User: The target is the sulfurtransferase complex subunit TusC from a Porticoccaceae bacterium.

Target sequence: MTNTTHSGGPEPTDTSPEKNILLLCRSAPYGGALARETLETALAAGAMGYSVSLLFLDEGVWQLLDNQKPIAIHTKNHQAMLGALPLYEVDKLFVERSSLTQRQLNKRDINPGVTVLDTTEIKGLFQSSDCILSF

Starting minibinder: HHLSSSERAFRALLTLVNLAEEDGLPDFPPEVREAIRAFRAVSPGSPNEEERRRAWRDLVSALVEWRRERAREALAQ

The two are predicted to dock like this:
Amino acid sequence: MTNTTHSGGPEPTDTSPEKNILLLCRSAPYGGALARETLETALAAGAMGYSVSLLFLDEGVWQLLDNQKPIAIHTKNHQAMLGALPLYEVDKLFVERSSLTQRQLNKRDINPGVTVLDTTEIKGLFQSSDCILSF
Amino acid sequence: HHLSSSERAFRALLTLVNLAEEDGLPDFPPEVREAIRAFRAVSPGSPNEEERRRAWRDLVSALVEWRRERAREALAQ
């Protein structure tokens, strides 16, 4: 039983099935390494050929503050990493609307290129994901 | 209720590696394949946190550097 998949059988005609990976970014960019490690995991996942989405929520929304905000100056390396994500084809960045409003933040306060999602849209994002990793 | 940062990061990357192996690993260069092998040799529950962090860092760096080189080559075309 040696000819059913990869070993000397038919060559793949397209890429292997692409998996959709969703990373939940829940940690503030200050007070620990987890926020940075989440972004690095996203880069690694993109390099492995996955389709990667990031959803920022809870304290993770602080990772998205515009560089012009005073608190963002303490996270300069983190902001540079966020800006590099599209170069590695990690360009699906989302933020939970309720997490912003609970912190008196809105879209103008955060990095451009991040899509604000409501509960229904997040539910759809979860349902379309093959793997969800929470940080 | 979080696992420690190092344990969470390690387990997340391990999950991704396991998924990739189920589908057939991409055609990675030898240095990436060796980093994967070394990473998988470390137990996620190992009491040696430094070993876990190093294995994690080595694999992430290998993957990111390999992808950077491919992106650079594509732009040069």

Expert: All structures and outcomes here are computed predictions, not experimental measurements.

User: What do L16Y and R57Y do to the binder?

Expert: The predicted effect is strongly negative, and no reliable complex emerges. The binder's Leu16, on helix 1, normally nestles among the target's Ile21, Ala45, Met48, Tyr50 and Leu133, where tyrosine may be too bulky. Replacing Arg57 on helix 3 also removes a salt bridge to target Glu40.

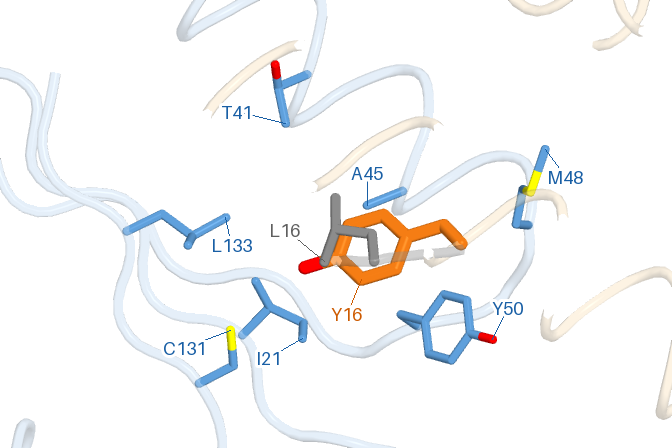
L16Y near target Ile21, Met48 and Tyr50, with the old side chain gray, the new one orange and target residues blue. Each close-up shows one of several predicted models, with close polar atoms joined by dashes; only those that persist from model to model count as bonds in the text.

User: What about L13Y, L19Y and P26N?

Expert: This mutant's predicted effect is strongly negative. The binder's Tyr13 hydrogen-bonds to target Glu37, its Tyr19 adds packing against Tyr50, and its loop residue Asn26 makes no lasting contact. However, binder Leu16 loses target Ile21, so the larger rings may displace helix 1.

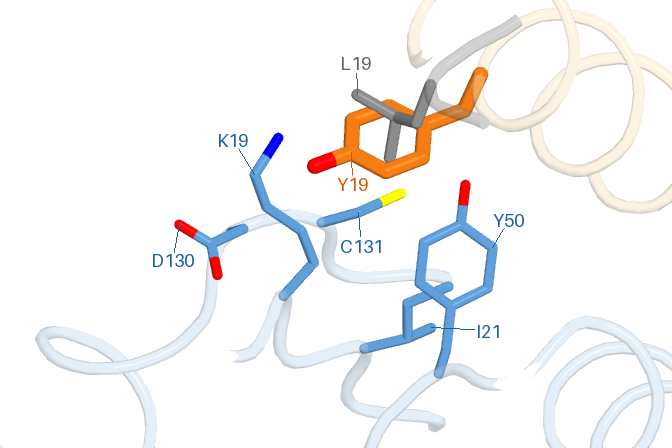
L19Y beside target Tyr50 and Cys131.

User: And L16A, P26R and R68Q?

Expert: They have a large negative predicted effect. The binder's Ala16 keeps a backbone hydrogen bond to target Tyr50 but gives up leucine's hydrophobic packing, the likeliest cause. Its Gln68 still hydrogen-bonds to target Tyr88, while Arg26 finds no stable partner.

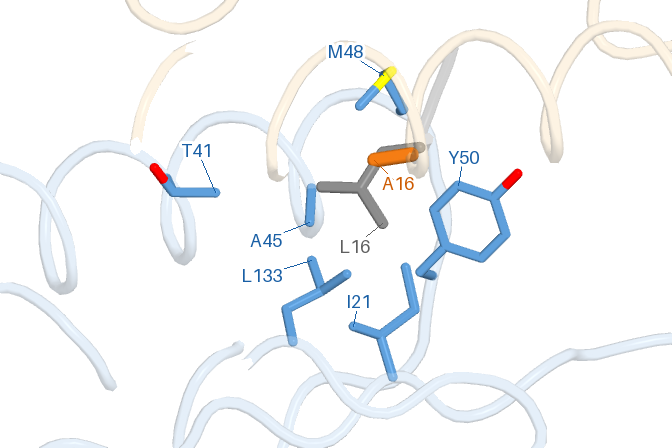
L16A among target Ile21, Ala45, Met48 and Leu133.

User: How do S5V, L13H and V17P fare?

Expert: The prediction is sharply negative, with no dependable pose. The original residues only graze the target, so lost contacts explain little. Proline lacks a backbone amide hydrogen and may disrupt helix 1.

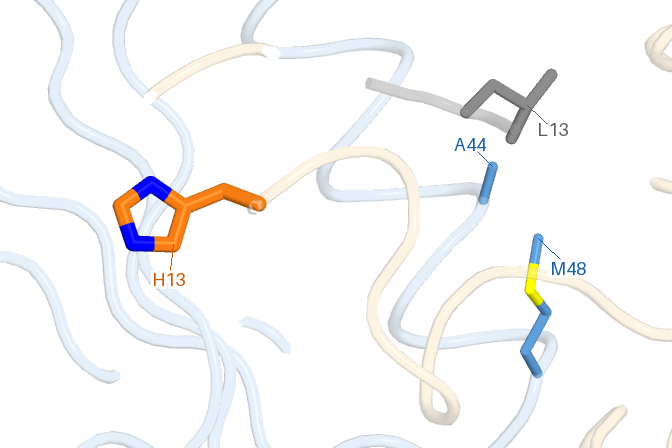
L13H overlaid on the earlier pose, near target Ala44 and Met48.

User: What happens with A12M and A20S?

Expert: The predicted effect is strongly negative. The binder's Met12 reaches target Leu133 as well as Phe135, and its Ser20 packs against Tyr50, but its Leu16 loses Tyr50. These closely facing helix positions may need alanine's small size.

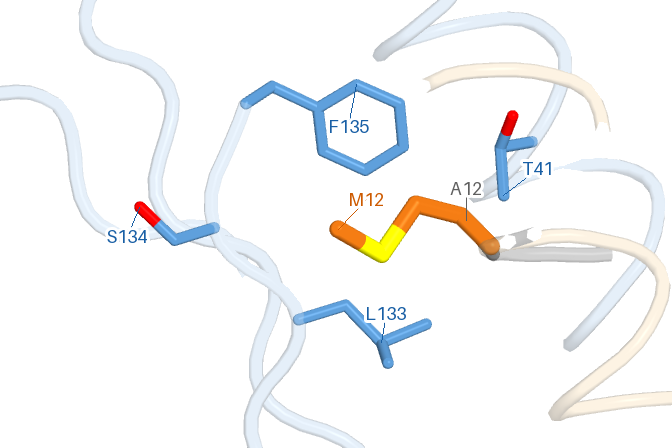
A12M beside target Leu133 and Phe135.

User: What about L16W, F28M and R67W?

Expert: Their predicted effect is heavily negative, leaving no credible docking arrangement. Tryptophan may overfill the binder's Leu16 site. The mutant also replaces Phe28, which touches target Met48, and Arg67, which pairs with Glu89, so the cause is uncertain.

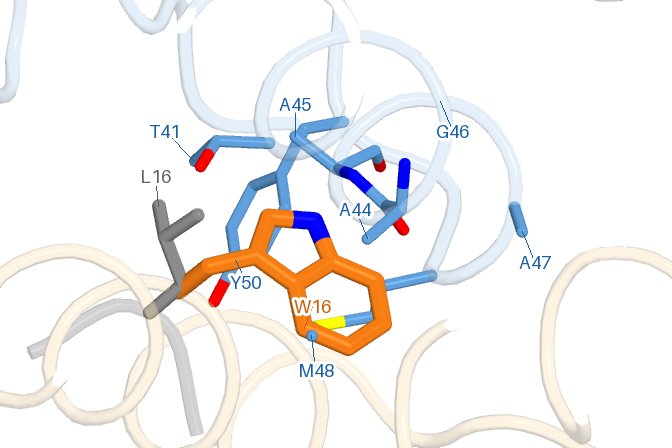
L16W overlaid on the earlier pose, near target Ala45, Met48 and Tyr50.

User: And L16F with R68N?

Expert: The outcome is strongly negative in the prediction. Binder Asn68 preserves the hydrogen bond to target Tyr88. Binder Phe16 reaches Thr41 but loses Met48 and Tyr50, and its neighbors Thr15 and Leu19 let go of target Leu133 and Cys131. The rigid ring may pry the helix away.

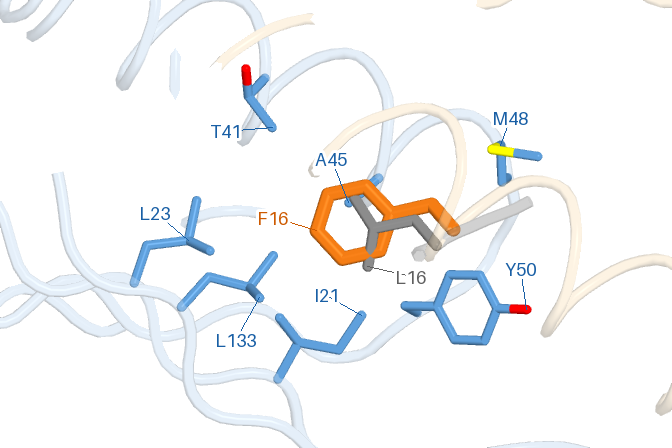
L16F among target Ile21, Thr41, Ala45 and Leu133.

User: What do R8Q, F28L and R67F change?

Expert: The predicted effect is roughly neutral. Binder Gln8 trades target Leu34 for Phe135 and a hydrogen bond to the Ser134 backbone, while Leu28 loses Met48. Binder Phe67 retains packing against target Ala47 and Tyr88 without arginine's polar bonds, suggesting that charge is dispensable here.

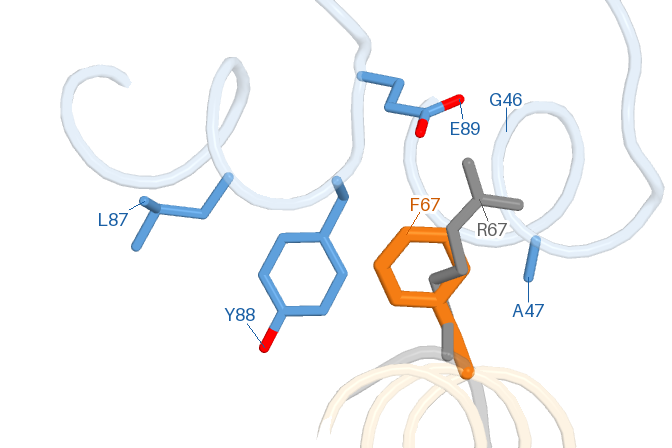
R67F near target Ala47, Tyr88 and Glu89.

User: How about A9R and R67K?

Expert: Overall, the predicted effect is neutral. Binder Arg9 gains a salt bridge to target Glu37. Binder Lys67 loses arginine's hydrogen bond to the Gly46 backbone but keeps its packing and the Glu89 salt bridge.

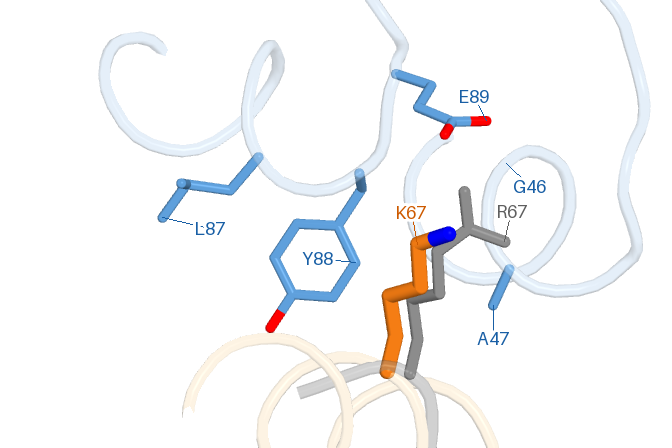
R67K near target Gly46, Tyr88 and Glu89.

User: What about S5W, V17I and W56R?

Expert: The predicted effect is plainly negative. Binder Trp5 and Ile17 now lean on target Leu34 and Met48. Binder Arg56 forms salt bridges with Glu37 and Glu40, but tryptophan's packing against Glu40 disappears, as does Arg57's bridge to it. An aromatic face may serve position 56 better than charge.

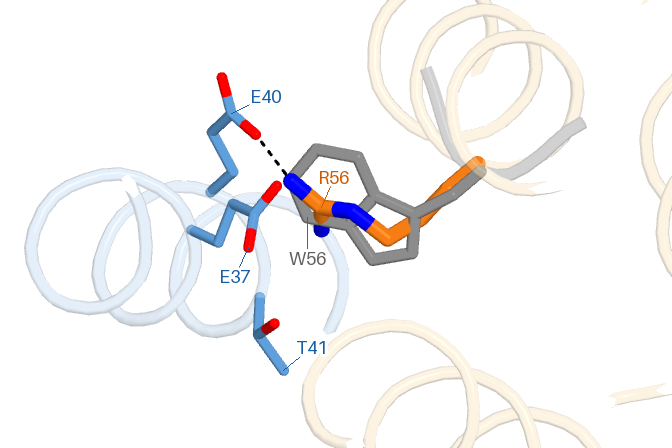
W56R beside target Glu37 and Glu40.

User: And L13V, R57E and L63I?

Expert: Their predicted effect is strongly negative. Binder Val13 only brushes target Thr41, and the beta-branched Ile63 loses Ala47. Binder Glu57 gives up the salt bridge to Glu40 and brings negative charge toward an acidic patch, which plausibly contributes.

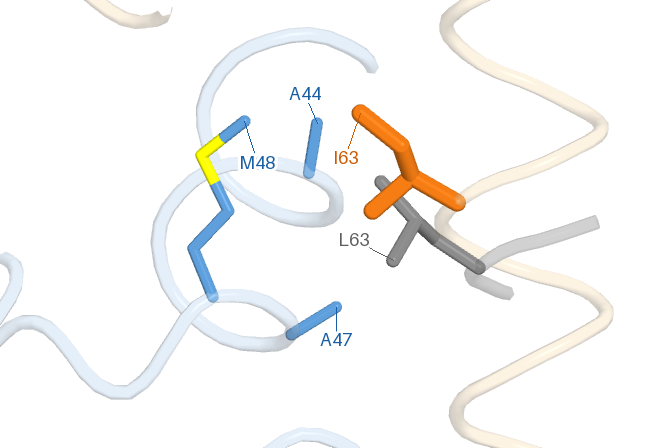
L63I near target Ala44, Ala47 and Met48.

User: What do S5R and L13A do?

Expert: A clear negative effect is predicted. Binder Arg5 rests against target Leu34, while Ala13 loses leucine's light touch on Ala44 and Met48. Leu13 may help position helix 1, although these contacts do not settle the cause.

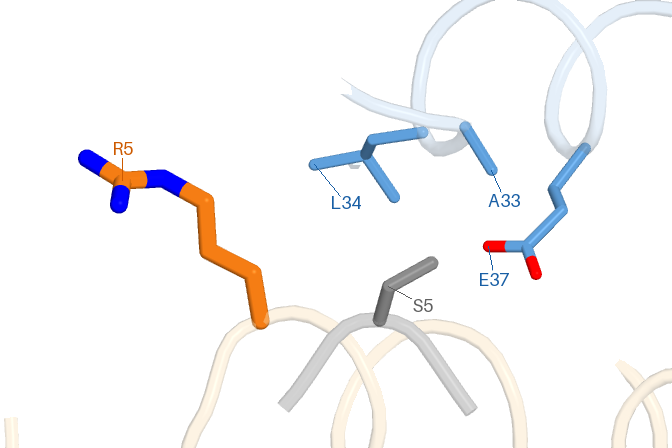
S5R near target Ala33, Leu34 and Glu37.

User: What about A9D, L19F and R57K?

Expert: The predicted effect is about neutral. Binder Phe19 spreads from target Cys131 onto Lys19, Ile21 and Tyr50, and Lys57 keeps the Glu40 salt bridge. Binder Asp9 sits beside the like-charged Glu37, possibly offsetting any gain.

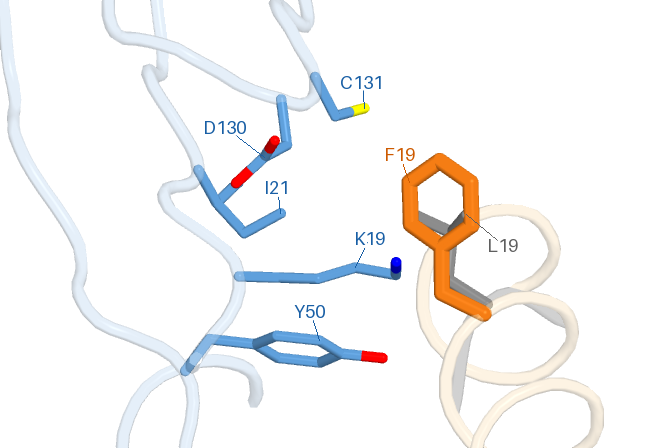
L19F among target Lys19, Ile21, Tyr50 and Cys131.

User: How do A9S, W56F and R67K fare?

Expert: The predicted effect is positive, making this mutant the best design so far. Binder Ser9 adds a hydrogen bond to target Glu37, Phe56 keeps aromatic packing against Glu37 and Glu40, and Lys67 holds the Glu89 salt bridge. R67K also appears in a neutral mutant, which points toward the other replacements without isolating either.

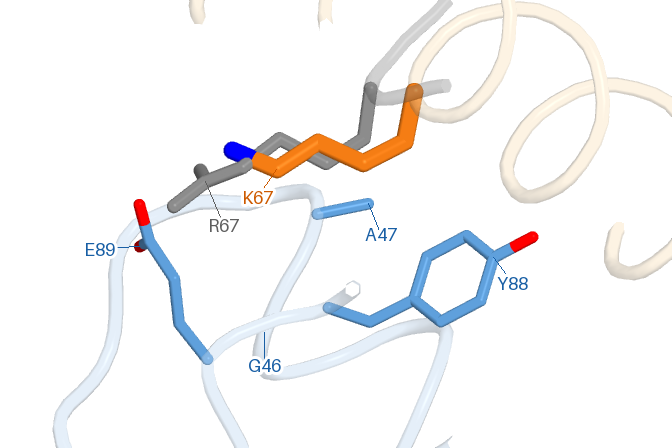
R67K beside target Ala47, Tyr88 and Glu89.

User: Building on that, what about L16Y, D23E and K67I?

Expert: The predicted effect is strongly negative, and no trustworthy pose remains. Tyrosine may again crowd the binder's Leu16 site. The mutant also lengthens Asp23, which bonds to target Lys19 and Tyr50, and removes the charge facing Glu89.

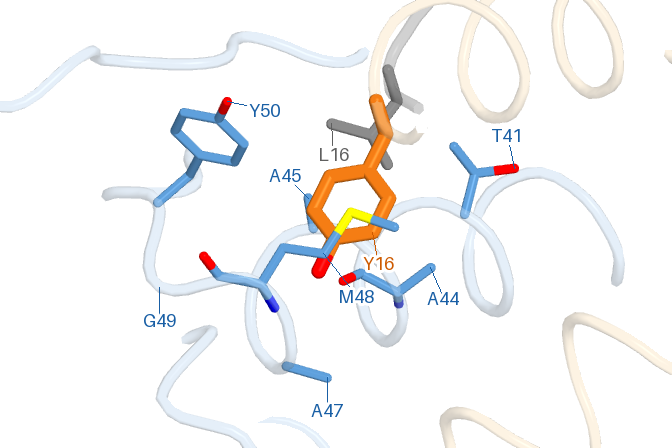
L16Y overlaid on the earlier pose, near target Ala44, Ala45, Met48 and Tyr50.

User: And R8I with V64G?

Expert: Together their predicted effect is neutral. Binder Ile8 settles against the hydrophobic Leu34 and Phe135 of the target, which arginine only skims. Binder Gly64 loses valine's packing against Leu43 and Tyr88, so a gain and a loss may cancel.

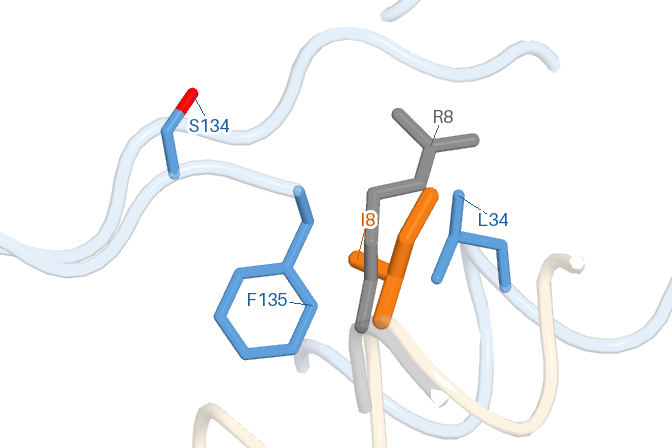
R8I between target Leu34 and Phe135.

User: What happens with L16M, D23Q and V64Y?

Expert: A large negative effect is predicted. Binder Met16 still packs, exchanging target Ala44 for Thr41 and Leu133. The uncharged Gln23 loses the salt bridge to target Lys19 and the hydrogen bond to Tyr50, and binder Tyr64 leaves Tyr88 for Glu40. Any of these could contribute.

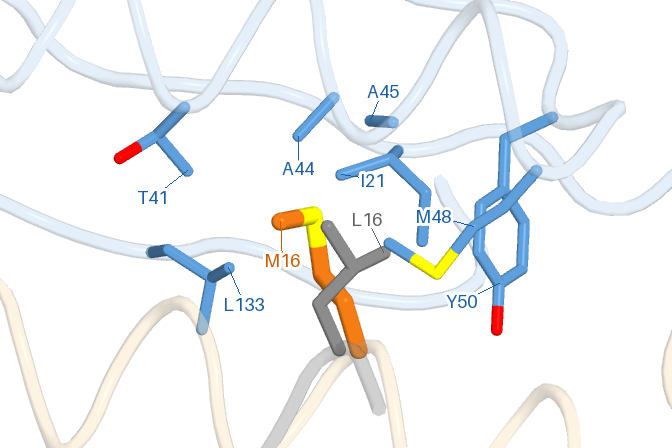
L16M among target Thr41, Ala45, Met48 and Leu133.

User: What about R8I with A71I?

Expert: The predicted effect is positive, and this becomes the best design so far. Binder Ile8 again covers target Leu34 and Phe135, now with Val64 intact. On helix 3, Ile71 reaches target Tyr88, which alanine does not. Both add hydrophobic contact, though their shares are unknown.

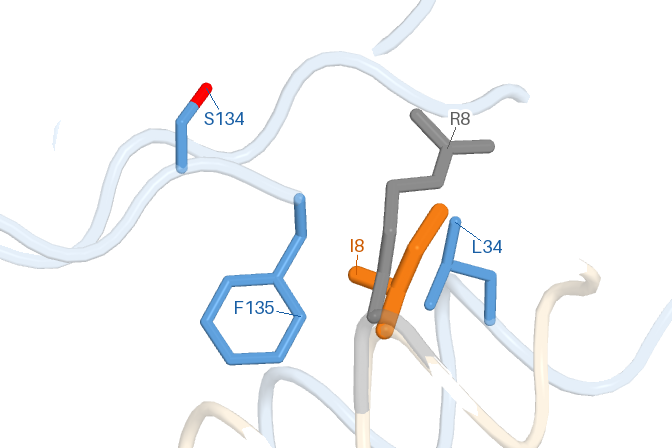
R8I near target Leu34, Ser134 and Phe135.

User: And L19N with V60W on that design?

Expert: The predicted effect is clearly negative. The smaller, polar Asn19 of the binder loses leucine's packing against target Lys19 and Tyr50. Binder Trp60 hydrogen-bonds to the Glu40 backbone, but its bulk may shift helix 3, since Val64 and Arg68 lose packing against target Leu43 and Tyr88.

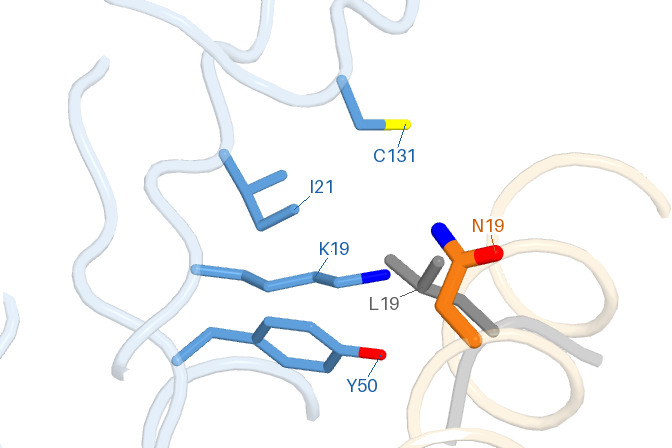
L19N near target Lys19, Tyr50 and Cys131.

User: Which design is best overall?

Expert: It is the one carrying R8I, A9S, W56F, R67K and A71I, which improves on the start and has a confidently predicted interface.

Final sequence: HHLSSSEISFRALLTLVNLAEEDGLPDFPPEVREAIRAFRAVSPGSPNEEERRRAFRDLVSALVEWKRERIREALAQ

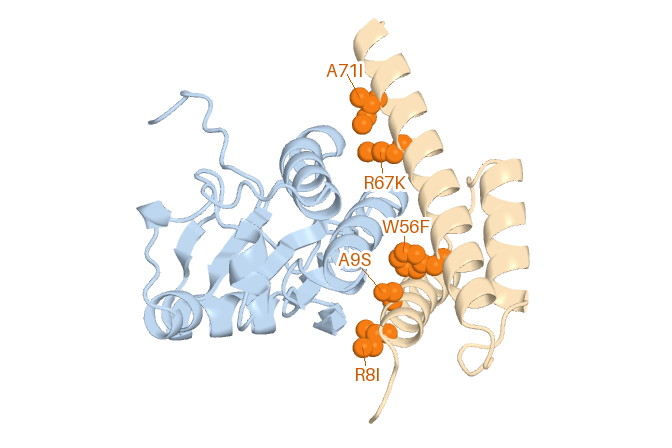
The final complex, with the target pale blue, the binder pale orange and changed side chains as orange spheres.

User: What does this target want from a binder?

Expert: The predictions favor well-fitted hydrophobic side chains on two helices, flanked by polar partners. On helix 1, they favor Leu16 against target Ile21, Ala45, Met48 and Leu133. Every mutant replacing it fares far worse, though always alongside other replacements. They also favor Ile8 over target Leu34 and Phe135, Ser9 beside Glu37, alanine at 12 and 20, leucine at 13, a hydrophobic residue at 19, and Asp23 facing target Lys19 and Tyr50.

On helix 3, they favor an aromatic residue at 56 and positive charges at 53 and 57 near target Glu37 and Glu40. Val60, Leu63 and Val64 supply compact packing, while Lys67 and Ile71 lie against target Tyr88.

The predictions argue against resizing Leu16, proline within helix 1, an acid at 57, and bulky residues at 12, 60 or 64. Extra contacts alone are no guarantee of better predicted binding.